# Shaping a minibinder against the chaperone FliS

The target is FliS from Campylobacterales, a chaperone that assists flagellin export. The site is a largely helical surface, with hydrophobic side chains bordered by polar and charged ones.

Target sequence: MTTEELLKQQQATDEENNSAVQAYKRNNLHIESKIKLVEALYEGILRFNSNLIKAIEENDVEAKVEWANKSSSIFIELMNALDMDSEGTIAQYLQGLYSQQLQYLFEANRDNDIEKVELVNKVVRGLLEAWREVAFEQK

The starting binder, 66 residues long: MDAWIREHAKTMFLLYIAYREARREGSPEARAKAARIEEYMAEGLPDFEAYLRTGEPPPPRPLDDL

Co-folded model of the target and the binder:
Amino acid sequence: MTTEELLKQQQATDEENNSAVQAYKRNNLHIESKIKLVEALYEGILRFNSNLIKAIEENDVEAKVEWANKSSSIFIELMNALDMDSEGTIAQYLQGLYSQQLQYLFEANRDNDIEKVELVNKVVRGLLEAWREVAFEQK
Amino acid sequence: MDAWIREHAKTMFLLYIAYREARREGSPEARAKAARIEEYMAEGLPDFEAYLRTGEPPPPRPLDDL
Repeated sequence: MTTEELLKQQQATDEENNSAVQAYKRNNLHIESKIKLVEALYEGILRFNSNLIKAIEENDVEAKVEWANKSSSIFIELMNALDMDSEGTIAQYLQGLYSQQLQYLFEANRDNDIEKVELVNKVVRGLLEAWREVAFEQK
Repeated sequence: MDAWIREHAKTMFLLYIAYREARREGSPEARAKAARIEEYMAEGLPDFEAYLRTGEPPPPRPLDDL
């Protein structure tokens, strides 16, 4: 349920906003595929953040900005998928949490602060593991 | 891996599942349960933010009432 709810949030805010087509595609998605989509988004953040850390260490400003933007874009996609009007408590929780991560990434980029990137990673790893545990228990 | 973050997020995901089930049922008892879950979850983000700021796990809050 929680896994499927997060996947619905992701689908509902598709950047093209073609809701009828996306709802049809979501209805045809295998439940295991929906779970793996959210996992892939979290894993993508971790990969982009690894490259962000390398760019900071190498003083490569252009790469730093690029990787920070890519990581932030995944959080923005996750936030845009949230249905604040109909899914109250979990949507409010995740919206606030993702927004805080965006603020940390902004600060890390501004200040070359690797510790802030590692803080984002700590949060995302915890979310990923919690997601996997809940998905396992619902099977 | 940070155990507090994992367990806190897991609790919030499981509470949301229980919340949706209670709302779907709709009985007076289920509505009261959903309201208690909402109250519990309202402190979820403040607890998370405090933990990230201080490194100190907040005191556990009991789930028995839910």

All structures and binding effects here are computed estimates that experiments would have to confirm. Each step changes the binder and compares it with the reference, the best design so far.

## 1. What does changing leucine 45 to valine do?

The predicted effect is strongly negative. Leu45, in the binder's second helix, rests against target Gly96 and Leu97, and the variant has no reliable pose. Valine may be too short to reach this patch, and its branching suits helices less well.

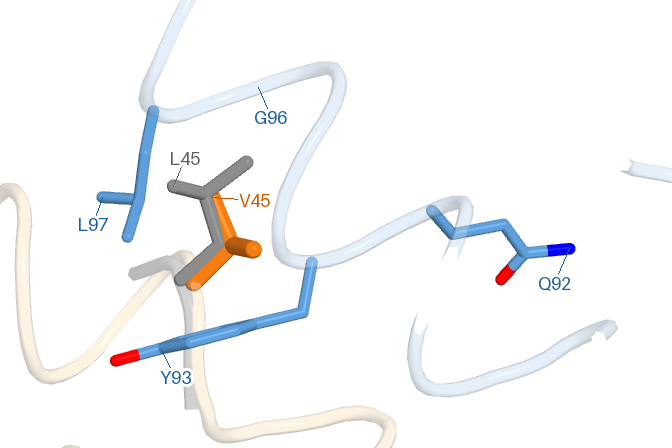
Leucine 45 (old side chain, gray) to valine (new, orange), beside target Tyr93, Gly96 and Leu97 (blue). Dashes in these pictures mark polar contacts in a single prediction; the text follows the consensus of the predictions, so the two can differ.

## 2. How does arginine 53 to glutamate fare?

It outperforms in silico and becomes the reference. Neither side chain touches the target consistently from this spot in the second helix, so contacts do not explain the gain. The charge reversal might act indirectly.

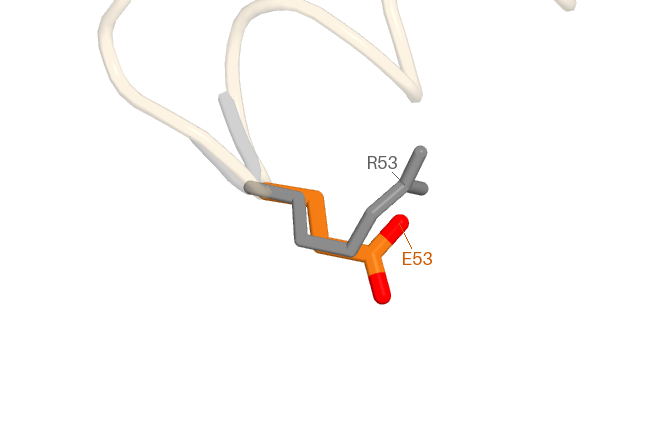
Arginine 53 to glutamate, with no target residue near enough to draw.

## 3. What comes of isoleucine 5 to leucine with tyrosine 16 to glutamate?

The pair underperforms badly in silico. In the reference's first helix, Ile5 meets target Lys122, Val123 and Gly126, while Tyr16 meets target Glu87 and Ile90. No dependable pose emerges, and the two changes cannot be judged separately.

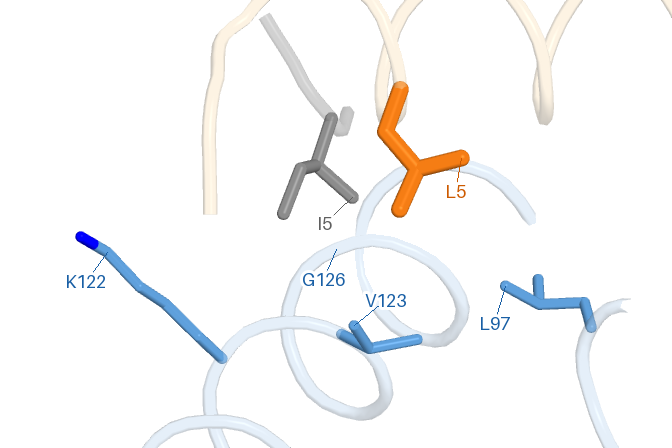
Isoleucine 5 to leucine, near target Lys122, Val123 and Gly126.

## 4. What about lysine 10 to glutamine, methionine 12 to isoleucine, tyrosine 16 to methionine and arginine 20 to phenylalanine?

The predicted effect is sharply negative, leaving the pose uncertain. Neutral glutamine cannot keep Lys10's salt bridges to target Glu133 and Glu137. Reshaping Met12 and Tyr16, which lie against target Tyr93 and Ile90 respectively, could also matter. Arg20 only grazes target Glu87.

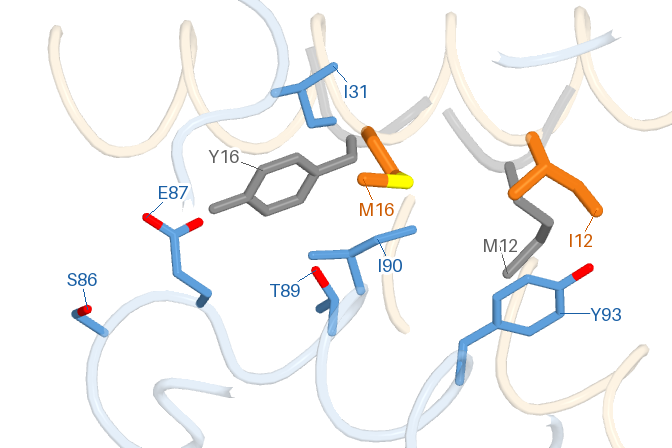
Tyrosine 16 to methionine and methionine 12 to isoleucine, overlaid on the reference pose near target Glu87, Ile90 and Tyr93.

## 5. How do methionine 41 to tyrosine and phenylalanine 48 to arginine fare?

Together they underperform severely in silico, with no trustworthy pose. Met41 sits against target Thr89 and Ile90, and Phe48 against target Tyr93, Leu97 and Val123. Placing a charge in that hydrophobic patch may be costly, though the bulkier Tyr41 could contribute.

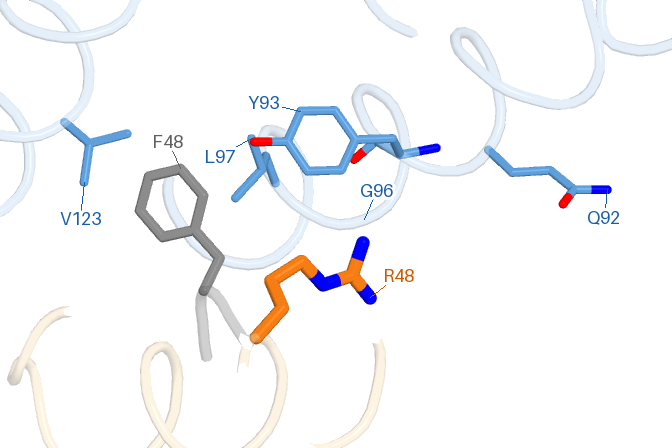
Phenylalanine 48 to arginine, overlaid on the reference pose near target Tyr93, Leu97 and Val123.

## 6. What follows from alanine 9 to phenylalanine, tyrosine 16 to glutamate, methionine 41 to isoleucine and alanine 42 to arginine?

The predicted effect is positive, and all four enter the reference. Ala9 hardly reaches the target, whereas Phe9 nestles among target Tyr93, Leu97, Val123, Gly126 and Leu127. Ile41 adds contact with target Tyr93, and Arg42 brushes target Thr89. Glu16 still touches target Ile90 but nears the like-charged Glu87. Filling hydrophobic space at position 9 is a plausible, though unisolated, cause of the gain.

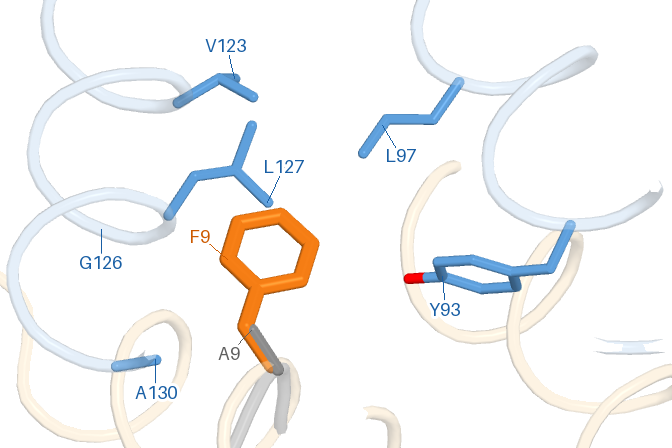
Alanine 9 to phenylalanine, among target Tyr93, Leu97, Val123 and Leu127.

## 7. What happens with aspartate 2 to glutamate, phenylalanine 13 to methionine, glutamate 16 to methionine and glycine 44 to valine?

This set underperforms by a wide margin in silico. Glu2 loses Asp2's salt bridge to target Lys122, and Phe9 loses target Tyr93. Met13 retains the ring's contacts with target Ala130, Trp131 and Val134, Met16 stays on target Ile90, and Val44 makes no lasting contact. The two losses may matter, but no single change can be blamed.

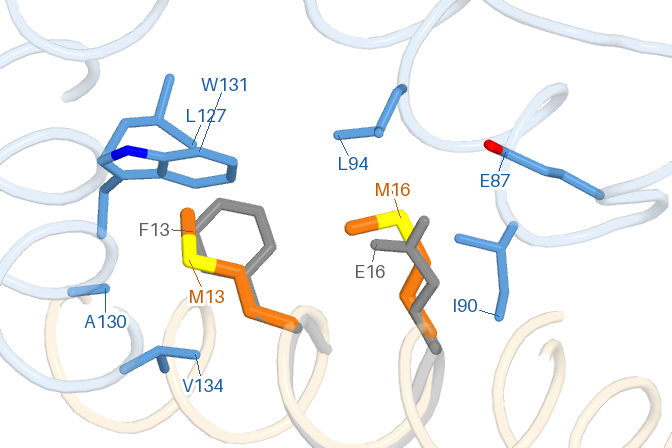
Phenylalanine 13 and glutamate 16 each to methionine, near target Ile90, Trp131 and Val134.

## 8. What do phenylalanine 9 to lysine and arginine 42 to phenylalanine do?

Their predicted effect is heavily negative, and no credible pose remains. Arg42 has little contact to lose, so the likelier cause is Lys9, which brings a charge to the hydrophobic space around target Leu97, Val123 and Leu127.

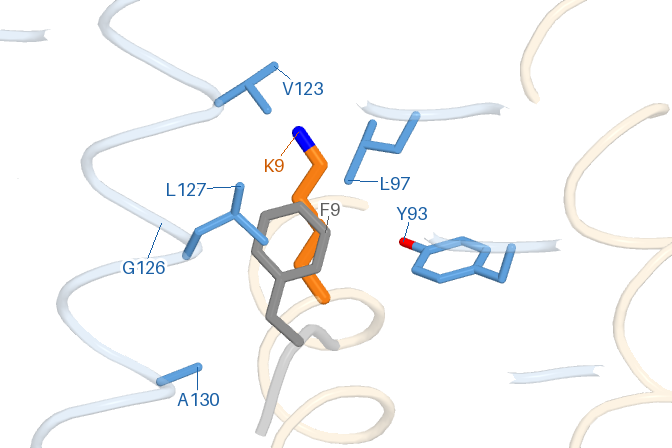
Phenylalanine 9 to lysine, near target Leu97, Val123 and Leu127.

## 9. What about phenylalanine 13 to isoleucine with arginine 42 to methionine?

The variant underperforms in silico. Ile13 keeps target Ala130, Trp131 and Val134, and Met42 gains target Gln92 and Tyr93, while binder Ile17 loses target Gln138. These contacts offer no clear explanation for the decline.

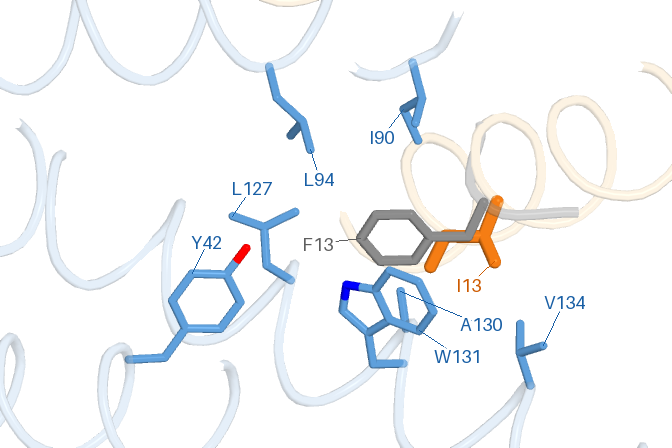
Phenylalanine 13 to isoleucine, beside target Ala130, Trp131 and Val134.

## 10. How do methionine 1 to aspartate and proline 57 to isoleucine fare?

They outperform in silico, and both are kept. Both positions lie in loops. Asp1 trades methionine's packing against target Glu129 for a nearby like charge, and residue 57 has no persistent contact either way. Binder Arg6 gains a salt bridge to target Glu133, but the reason for the improvement is unclear.

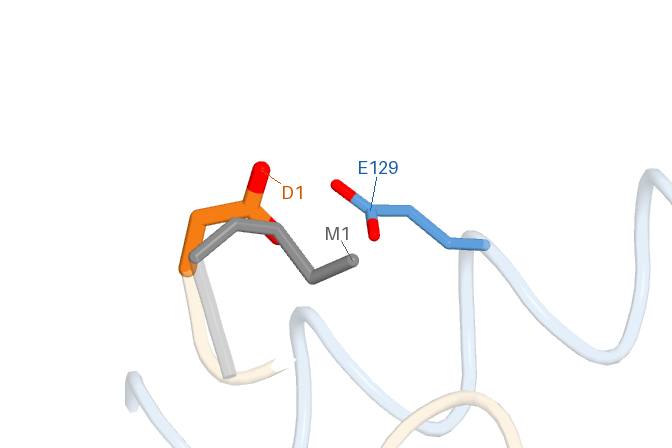
Methionine 1 to aspartate, near target Glu129.

## 11. What does glutamate 49 to methionine do?

The predicted effect is about neutral, so the reference stands. Glu49 only skims target Gln100, while Met49 lies against both Gln100 and Leu97. Meanwhile binder Asp2 loses its salt bridge to target Lys122, perhaps offsetting the added packing.

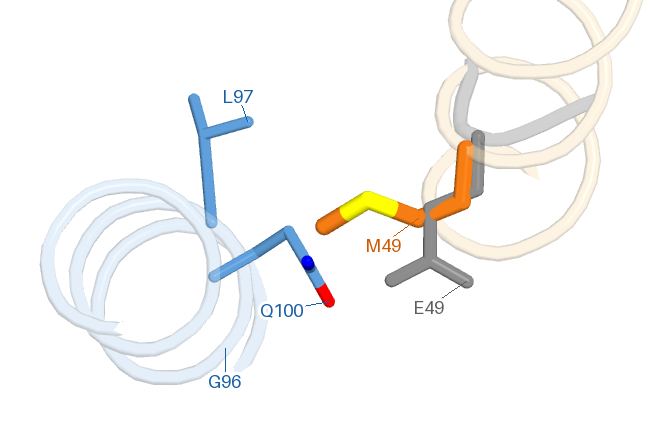
Glutamate 49 to methionine, beside target Leu97 and Gln100.

## 12. What comes of arginine 6 to lysine with phenylalanine 9 to tyrosine?

In silico, the pair underperforms markedly. Lys6 keeps the salt bridge to target Glu133 but not the one to Glu129. Tyr9 loses target Val123 and Gly126, and binder Leu45 comes away from target Gly96 and Leu97. The added hydroxyl may fit poorly in this hydrophobic space, though its effect is not isolated.

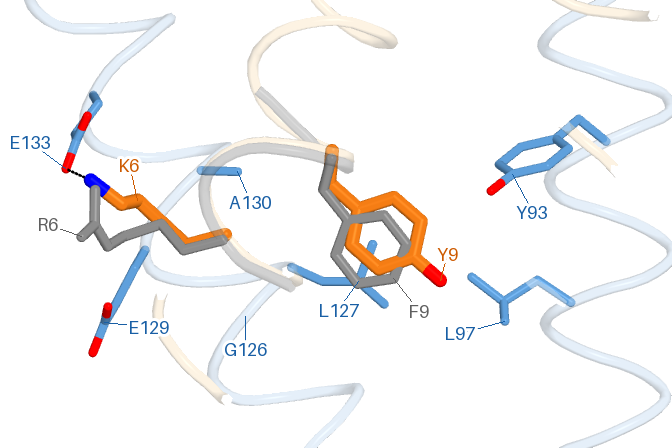
Phenylalanine 9 to tyrosine and arginine 6 to lysine, near target Tyr93, Leu127, Glu129 and Glu133.

## 13. What happens with arginine 6 to valine, phenylalanine 9 to leucine, glutamate 16 to aspartate and glycine 44 to phenylalanine?

The predicted effect is strongly negative. Val6 forfeits the salt bridges to target Glu129 and Glu133, and Leu9 no longer reaches target Leu97 or Val123. The shorter Asp16 loses a hydrogen bond to the backbone of target Ile90, while Phe44, despite its size, only grazes target Tyr93. Several losses may be adding up.

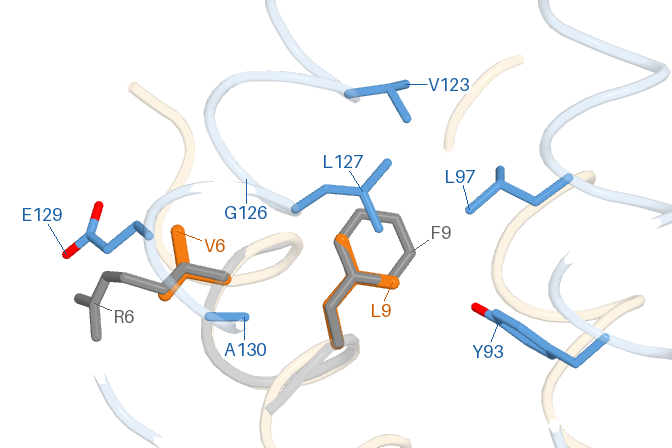
Phenylalanine 9 to leucine and arginine 6 to valine, near target Leu97, Val123 and Glu129.

## 14. What about phenylalanine 9 to leucine with phenylalanine 13 to isoleucine?

The predicted effect is roughly neutral, and neither is adopted. Leu9 gives up target Leu97 and Val123, and Ile13 gives up target Ile90. A new salt bridge from Asp1 to target Arg125 and a hydrogen bond from Glu53 to target Tyr104 may compensate. Smaller hydrophobic side chains seem tolerable here, so Leu9 alone probably does not explain step 13.

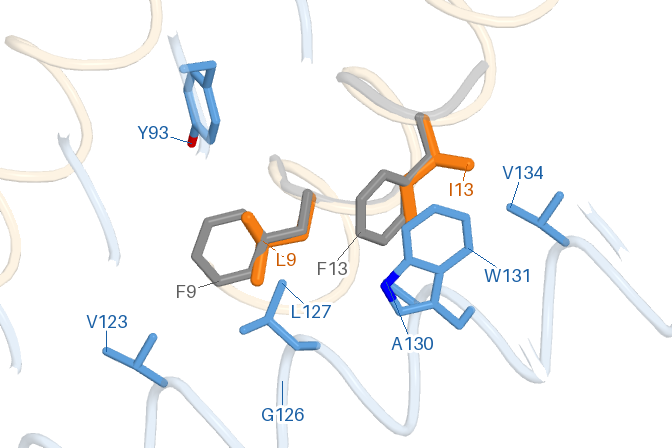
Phenylalanine 9 to leucine and phenylalanine 13 to isoleucine, near target Tyr93, Leu127 and Trp131.

## 15. How do glutamate 16 to tyrosine, isoleucine 17 to arginine, leucine 45 to histidine and leucine 52 to serine fare?

They underperform greatly in silico. Tyr16 hydrogen-bonds to target Glu87 instead of the Ile90 backbone, and Arg17 loses target Gln138. His45 abandons target Tyr93, Gly96 and Leu97, while Ser52 leaves target Val123. Replacing three hydrophobic side chains with polar ones probably weakens packing, and the loss of Leu45 echoes step 1.

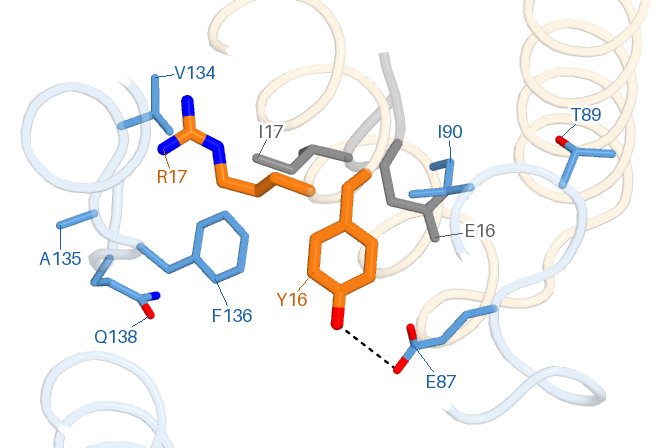
Glutamate 16 to tyrosine and isoleucine 17 to arginine, near target Glu87, Ile90, Val134 and Gln138.

## 16. What do histidine 8 to valine and glycine 44 to valine do?

The predicted effect is deeply negative, with no convincing pose. Valine cannot reproduce His8's hydrogen bond to target Tyr93, and added bulk at position 44 may crowd the same ring. Either could be responsible.

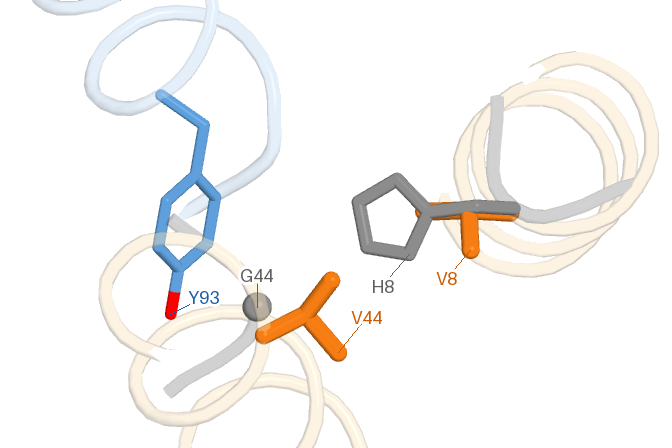
Histidine 8 and glycine 44 each to valine, beside target Tyr93.

## 17. What follows from arginine 6 to tyrosine, glutamate 39 to alanine, phenylalanine 48 to alanine and glutamate 49 to leucine?

The combination outperforms in silico and becomes the reference. Tyr6 replaces salt bridges with packing against target Glu129 and Ala130 and a hydrogen bond to Glu133. Ala48 surrenders target Leu97 and Val123, both still touched by Phe9, so a ring at 48 appears dispensable here. Leu49 settles against target Gln100, and residue 39 stays out of contact. Binder Leu52 and Glu53 also engage target Tyr104. The credit belongs to the set.

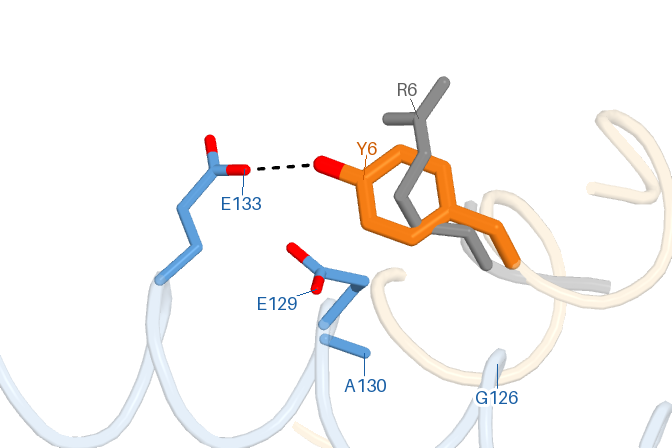
Arginine 6 to tyrosine, beside target Glu129, Ala130 and Glu133.

## What does this target want from a binder?

The best design comes from step 17. It has a confident predicted interface and far outperforms the start in silico.

Final sequence: DDAWIYEHFKTMFLLEIAYREARREGSPEARAKAARIEAYIREGLPDALAYLETGEIPPPRPLDDL

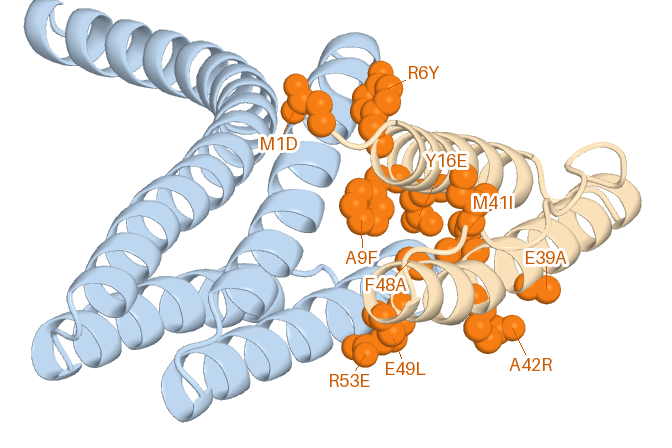
The final complex, with the target pale blue, the binder pale orange and side chains that differ from the start as orange spheres.

The predictions favor a hydrophobic core. Binder Phe9 fills the space lined by target Tyr93, Leu97, Val123 and Leu127, while Phe13 covers target Ile90, Ala130, Trp131 and Val134. Leucine and isoleucine, respectively, are tolerated together at these two positions. On the second helix, Ile41, Leu45 and Leu52 extend the packing, with Leu45 sensitive even to valine.

Around this core, the favored design supplies polar partners: Asp2 for target Lys122, Tyr6 and Lys10 for target Glu133, His8 for target Tyr93, Glu16 for the target backbone at Thr89 and Ile90, and Glu53 for target Tyr104.

The predictions disfavor designs with charge at binder positions 9 or 48, tyrosine at 9, polar residues at 45 and 52, or bulk in place of Gly44. These cautions are tentative, because each comes from changes made together.